Edits to a nanobody modelled against a VRR-NUC domain protein

The starting design was a 124-residue nanobody (VHH), modelled with all three of its CDR loops against a VRR-NUC domain containing protein. Every structure and outcome described here was computed, and none was measured. Residues are numbered sequentially along each chain, not by an antibody numbering scheme.

Target sequence: MKESEVQRKITLQLEKRGWIVVKLIKTTMNGIPDLMALKDGKTVFIEVKTDNGVTSELQKFRHEKLRSQGFAVYVCTSFDEISLFF

Starting design: QVQLQESGGGLEQAGDSLRLSCAASGLTVSVNVMGWFRQAPGKEREFVAYIAGGIGSTYYTNSVKGRFTISRDNAKNTVYLQMNSLKPEDTAVYYCARFEYLSIRDAERNVDYWGQGTQVTVSS

The two are predicted to dock like this:
Amino acid sequence: MKESEVQRKITLQLEKRGWIVVKLIKTTMNGIPDLMALKDGKTVFIEVKTDNGVTSELQKFRHEKLRSQGFAVYVCTSFDEISLFF
Amino acid sequence: QVQLQESGGGLEQAGDSLRLSCAASGLTVSVNVMGWFRQAPGKEREFVAYIAGGIGSTYYTNSVKGRFTISRDNAKNTVYLQMNSLKPEDTAVYYCARFEYLSIRDAERNVDYWGQGTQVTVSS
Repeated sequence: MKESEVQRKITLQLEKRGWIVVKLIKTTMNGIPDLMALKDGKTVFIEVKTDNGVTSELQKFRHEKLRSQGFAVYVCTSFDEISLFF
Repeated sequence: QVQLQESGGGLEQAGDSLRLSCAASGLTVSVNVMGWFRQAPGKEREFVAYIAGGIGSTYYTNSVKGRFTISRDNAKNTVYLQMNSLKPEDTAVYYCARFEYLSIRDAERNVDYWGQGTQVTVSS
């Protein structure tokens, strides 16, 4: 399954559960996670990888920077892997 | 840099309760997926529970559901495992962990930081 199809499934499933999901397509920041999920004053970032995909060094740097500012970042290959969090 | 230090293990009787602590440094528990694994003598290390960063959702392996509770204290940067109704089968070394990513196929491979472990022994 392509990353874009996984992202679409995550978006649809989270929206059903009351989350606002924003796909981050063009930003001023390289390595930012693919999706931003918003609900009840909480923001969670979601990085989608292909099966057995390795997070790049730039992505790891961005993930830790987001965490240092108080934002959670989840890395997954499918919605099923994170579904229980939402 | 990242350090996870477990404490609170000990020798207990079946039916007793025990709380494990995992003090973290070099990472912030409130925004990370944190969890517990355990390894019984002669067995492979197995997943016990995790707590999701941000949202705080929890998940438990079936053998501990209803008996164990994972939680966190963000001010102390600490994760807890409250273990109630202990059984001899719970005897194991318990490890604190930070998950780098989530995959349902191999929880242990998703972990990039481990603690040293704390021994829990439950006698009948």

The binder covered a largely hydrophobic surface around target Y74, on a strand, and target F85, on a helix near the chain's end. In CDR1, V31 lay against target R67, G70 and F71, and V33 against Y74 and F85. In CDR2, Y50, A52 and S57 gathered around target F85, Y59 touched L84, and I55 reached W19, V44, Y74, F85 and F86. The backbone of binder G53 hydrogen-bonded to target Y74. In CDR3, Y101 rested on target V75, L102 paired its backbone with V75 while touching F85, and I104 leaned on E81. Binder R98 formed a salt bridge with target E64, close to the like charge of target R67. This design served as the first running best.

Trial 1. G53R, S57D and S103N together were predicted to be strongly damaging. Binder G53 had hydrogen-bonded to target Y74, S57 had hydrogen-bonded to the backbone of F85, and S103 had only grazed E81. The variant could not be placed reliably, so its new contacts were unknown. Arginine may have been too bulky for a close backbone approach, and aspartate, normally unable to donate a hydrogen bond, may have suited the F85 backbone poorly. The starting design was kept.

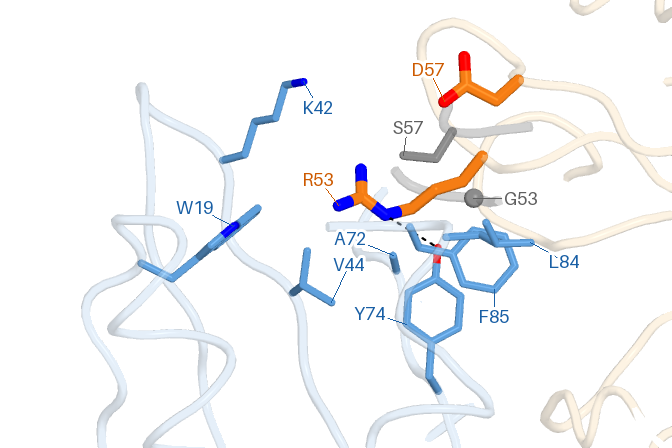
Binder edits G53R and S57D near target Y74, L84 and F85, with old side chains in gray, new ones in orange and target residues in blue. These views use one predicted model apiece and draw its polar contacts as dashes; some don't hold up in repeat predictions, and the text doesn't count them.

Trial 2. With R98N, L102R and R105N, predicted affinity decreased sharply, and the edits were dropped. No trustworthy pose emerged. Asparagine could not preserve the salt bridge from binder R98 to target E64, while arginine put a charge where L102 had met the ring of target F85. Either change could have been costly. Binder R105 had made only marginal contact with target D51.

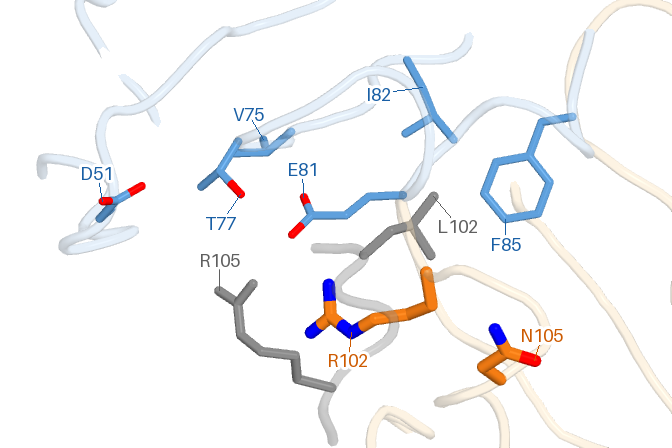
Binder edits L102R and R105N, shown with target D51, V75, E81 and F85.

Trial 3. The pair A52Y and R98N came out far behind the running best in the prediction. Binder A52 had sat against target F85, where a tyrosine ring may have been too large, and the salt bridge to target E64 was again given up. With the variant's placement uncertain, the two effects could not be separated, and neither edit was retained.

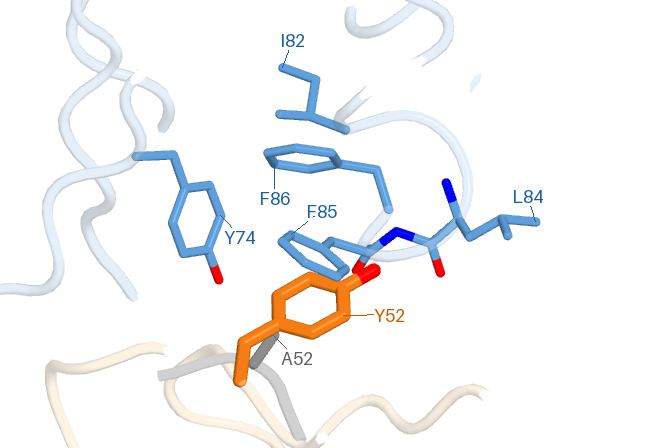
Binder edit A52Y near target Y74, L84 and F85, with the variant laid onto the earlier design's pose.

Trial 4. Combining V31Y with Y50F was predicted to impair binding severely. Binder V31 had fitted against target R67 and the loop residues G70 and F71, and Y50 had touched F85. The model settled on no dependable arrangement. Y50F removed only a hydroxyl, so the much larger ring at position 31 seemed the likelier cause, although it was not tested alone. The running best was unchanged.

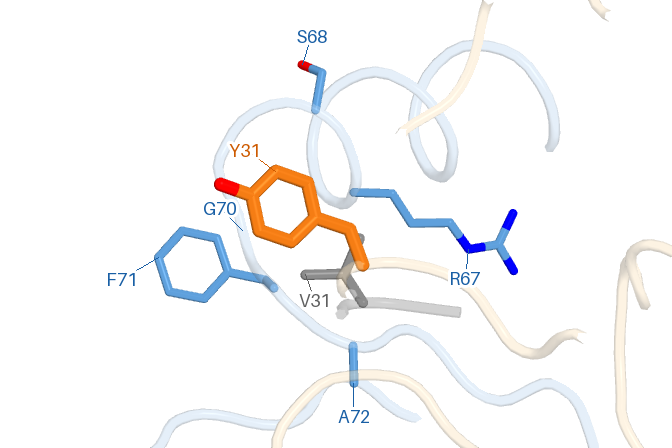
Binder edit V31Y beside target R67, G70, F71 and A72.

Trial 5. I55F, Y59N and R105Y were predicted to be highly deleterious as a set and were discarded. Binder I55 had nestled among target W19, V44, Y74, F85 and F86, and a rigid phenyl ring may not have matched that space, despite being hydrophobic. Y59N removed the ring that had touched target L84, and R105Y removed a positive charge near D51. No reliable complex was obtained to check these readings.

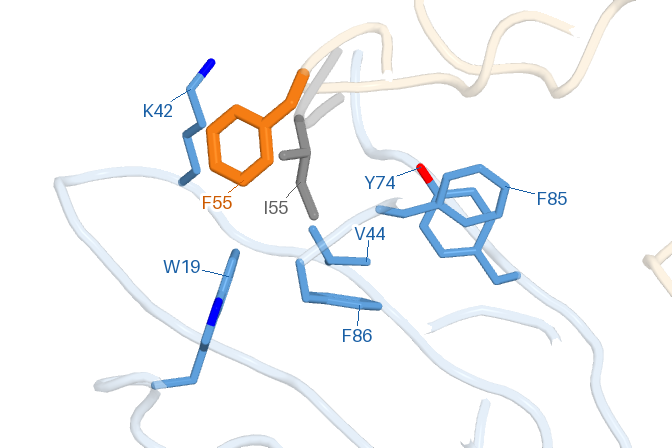
Binder edit I55F among target W19, V44, Y74, F85 and F86.

Trial 6. For V31T with A52I, the prediction showed a large decrease in affinity. Threonine kept the branched shape of binder V31 but brought a hydroxyl to its contact with target R67, G70 and F71. Isoleucine added hydrophobic bulk where A52 had met target F85. The variant lacked a credible pose, and the earlier contacts did not reveal which change mattered. The starting design remained the running best.

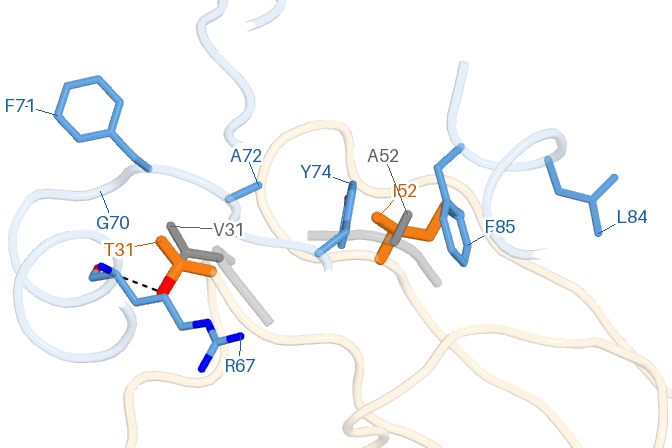
Binder edits V31T and A52I, shown with target R67, F71, Y74 and F85.

Trial 7. Introducing E100F and I104Y left the variant far behind in the prediction. Binder E100 had only skirted target T55, K60, R67 and V75, and I104 had rested on E81. Large aromatic residues may have crowded this mostly polar edge, or removing the acid near target K60 and R67 may have been unfavorable. The binding mode was unresolved, and both edits were set aside.

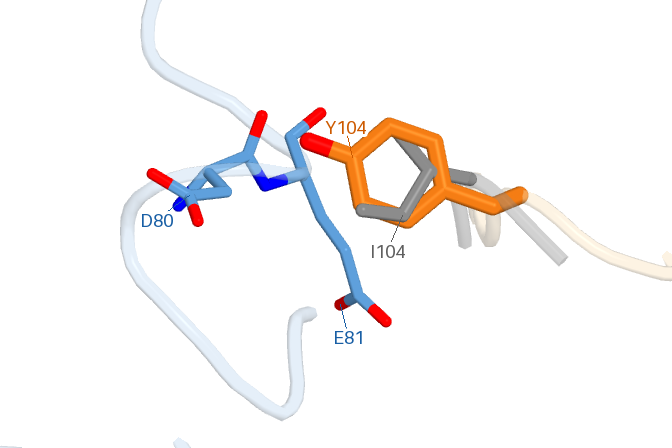
Binder edit I104Y next to target D80 and E81.

Trial 8. Y59N, R98L and E100S were jointly predicted to be damaging, though by a smaller margin than the preceding variants, and were not adopted. The pose was again uncertain. The edits removed the binder ring touching target L84, the charge paired with target E64, and a peripheral acid. Every variant lacking R98 had fallen behind, which was consistent with a useful salt bridge, but each had carried other edits too.

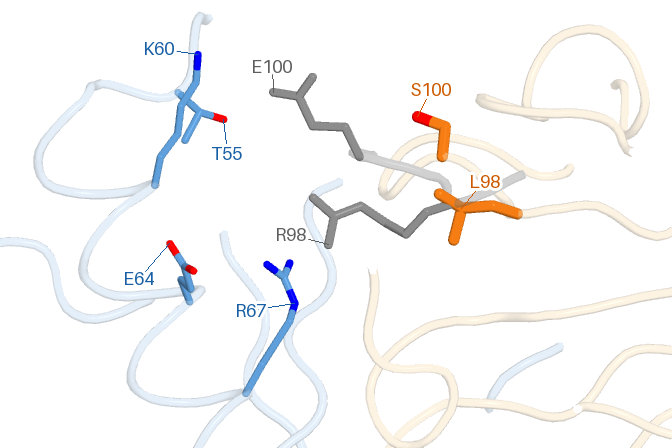
Binder edits R98L and E100S, shown with target T55, K60, E64 and R67.

Trial 9. The combination of V31K, G54E and L102Y was predicted to impair binding greatly. Lysine brought a positive charge to a position that had touched target R67. Glutamate replaced a flexible binder glycine that had just brushed K42 and A72, and tyrosine introduced a hydroxyl where L102 had met target F85. Any of these might have disturbed the fit, but no well-defined complex was produced. The running best stood.

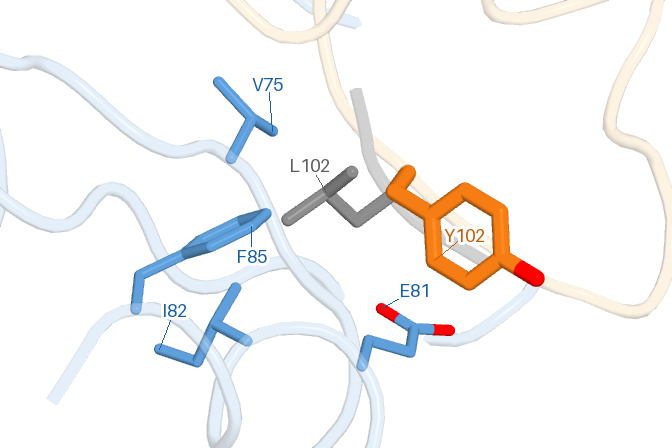
Binder edit L102Y near target V75, E81, I82 and F85.

Trial 10. Y50F, A52L and L102F together were predicted to be advantageous, and the variant became the running best. Binder F50 kept the contact with target F85, while L52 touched Y74 as well as F85. Binder F102 preserved the backbone pairing with V75 and the contact with F85, and additionally reached Y74 and I82. Elsewhere, binder V31 gained target A72, Y59 shifted from L84 to F85, and the R105 backbone hydrogen-bonded to E81, although I55 lost V44 and F85. Fuller nonpolar coverage of target Y74 and F85 plausibly explained the gain, which could not be assigned to any single edit. Since Y50F was accommodated here, suspicion for trial 4 fell further on V31Y.

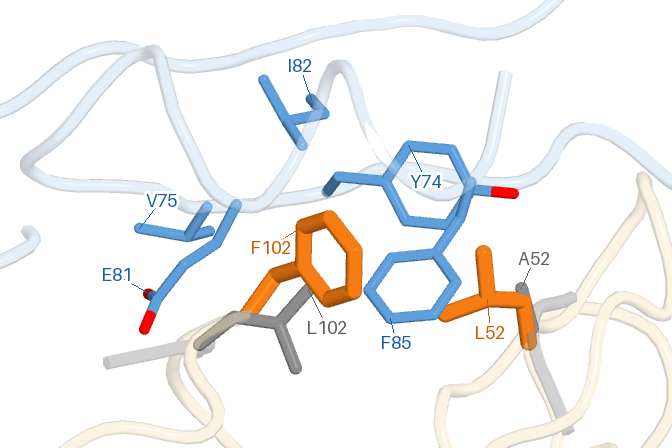
Binder edits L102F and A52L, shown with target Y74, V75, I82 and F85.

Trial 11. Applied to the new running best, F102N and S103H were predicted to be strongly deleterious. Binder F102 had covered target Y74, I82 and F85, a greasy patch that a small polar amide would be expected to fill poorly. Binder S103 had by now formed a hydrogen bond with target E81, which the larger histidine may have disrupted. The variant could not be positioned with confidence and was dropped.

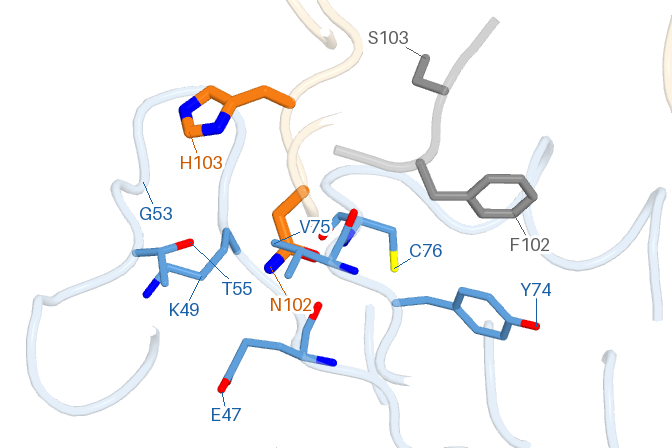
Binder edits F102N and S103H, shown with target T55, Y74, V75 and C76, with the variant laid onto the earlier design's pose.

Trial 12. With Y59F and I104Y, predicted affinity fell steeply below that of the running best, which was retained. Binder Y59 had touched target F85, and I104 had met E81 through both packing and a backbone hydrogen bond. No convincing pose was found. I104Y had also appeared in trial 7, suggesting that tyrosine fitted this spot poorly, but a role for the lost Y59 hydroxyl could not be excluded.

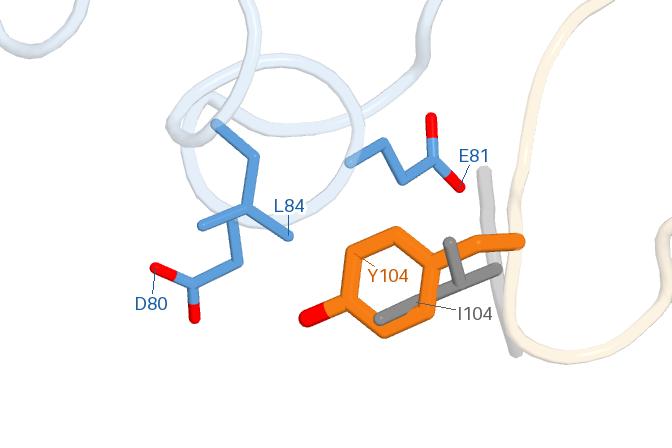
Binder edit I104Y beside target D80, E81 and L84.

Trial 13. V31Q paired with I55L came out far behind in the prediction and was not kept. Binder V31 had lain against target R67, G70, F71 and A72, and I55 against W19 and F86. Glutamine was longer and more polar than valine, while leucine moved the branch point of isoleucine. Either could have spoiled a close fit, although the variant's own contacts could not be established.

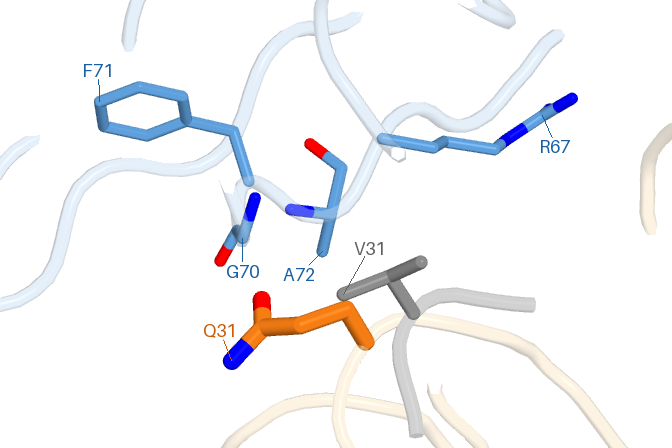
Binder edit V31Q near target R67, G70, F71 and A72.

Trial 14. The edits I55V and S103L were predicted to be very damaging. Valine shortened the binder side chain that had reached target W19 and F86, and leucine could not supply the side-chain hydrogen bond from S103 to target E81. Both losses were reasonable explanations, but the model offered no secure placement to distinguish them. The design from trial 10 stayed in place.

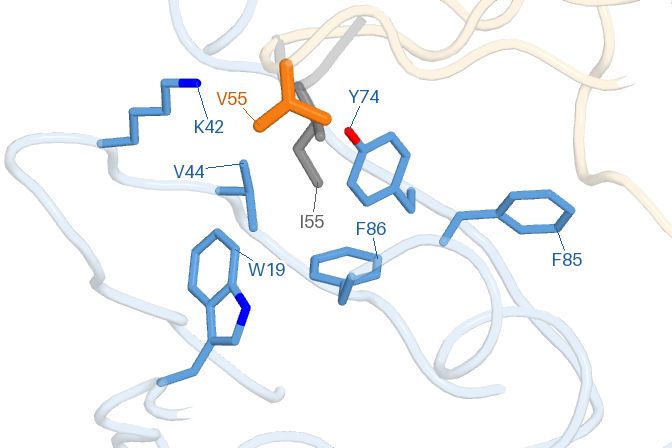
Binder edit I55V among target W19, Y74, F85 and F86, with the variant laid onto the earlier design's pose.

Trial 15. V31T and I55L together brought a large decrease in predicted affinity and were rejected. Both were conservative changes, one facing the target loop from G70 to A72 and the other facing W19 and F86. The earlier contacts did not readily explain so large an effect, and the pose was indeterminate. Each edit had already appeared in another losing pair, hinting that at least one of these positions was very selective.

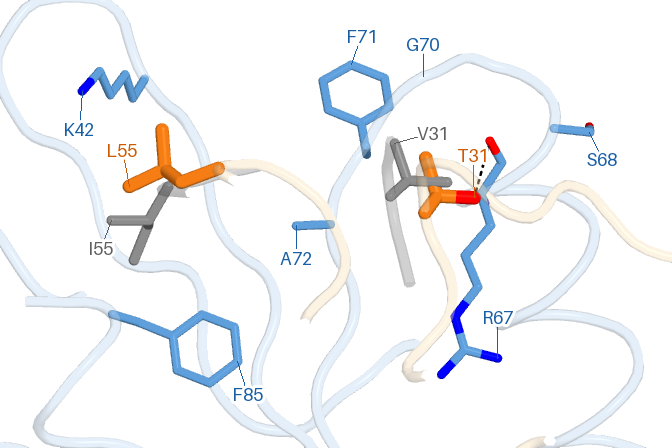
Binder edits V31T and I55L, shown with target K42, R67, F71 and F85.

Trial 16. L52I with F102L was predicted to improve binding greatly, and both edits were carried forward. Binder I52 touched target Y74 and F85, as leucine had. The restored L102 kept Y74, F85 and the backbone pairing with V75, exchanging I82 for C76 and E81. Binder I55 regained F85 and added a backbone hydrogen bond to Y74, while I104 lost its packing against E81 and R105 its backbone bond to that residue. The new combination may have let CDR2 settle more closely, though neither edit was isolated. Isoleucine at position 52 had also been present in trial 6, so that loss probably reflected V31T or the tyrosine then at position 50.

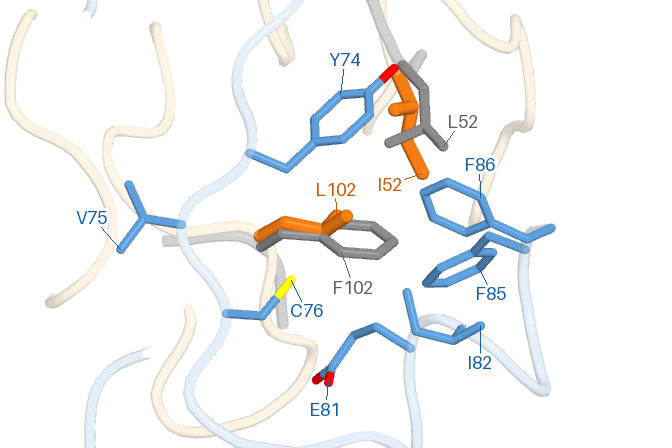
Binder edits F102L and L52I, shown with target Y74, V75, C76, E81 and F85.

The design from trial 16 was the overall best. It came out far ahead of the start in the prediction, with a confidently modelled interface, yet differed from it only by Y50F and A52I.

Final design: QVQLQESGGGLEQAGDSLRLSCAASGLTVSVNVMGWFRQAPGKEREFVAFIIGGIGSTYYTNSVKGRFTISRDNAKNTVYLQMNSLKPEDTAVYYCARFEYLSIRDAERNVDYWGQGTQVTVSS

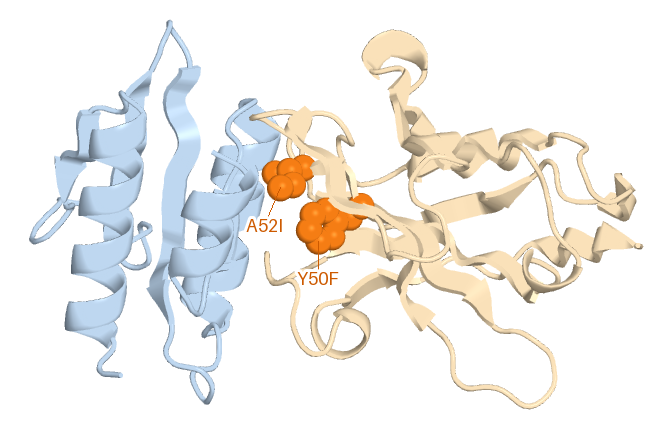
The whole final complex, with the target in pale blue, the binder in pale orange and the side chains that differ from the start as orange spheres.

The predictions favored a binder that enclosed target Y74 and F85 with closely fitting nonpolar side chains: phenylalanine at 50, isoleucine at 52 and leucine at 102, supported by V33 and Y59. Binder V31 against the target's G70 to A72 loop and I55 against W19, F85 and F86 appeared worth preserving exactly, since every variant that altered either fell far behind. Around this core, the best model used backbone hydrogen bonds from binder G53 and I55 to target Y74, G54 to K42, L102 to V75 and I104 to E81. Small serines at 57 and 103 bonded to the target F85 backbone and E81, and arginines at 98 and 105 paired with target E64 and D51.

The predictions disfavored variants with tyrosine at 31, 52 or 104, polar or charged groups at 31 or 102, replacements for the CDR2 glycines at 53 and 54, or loss of R98. Because edits always came in groups, these cautions remained inferences. Overall, the predictions favored modest hydrophobic filling around target Y74 and F85 that left the surrounding hydrogen bonds and salt bridges intact.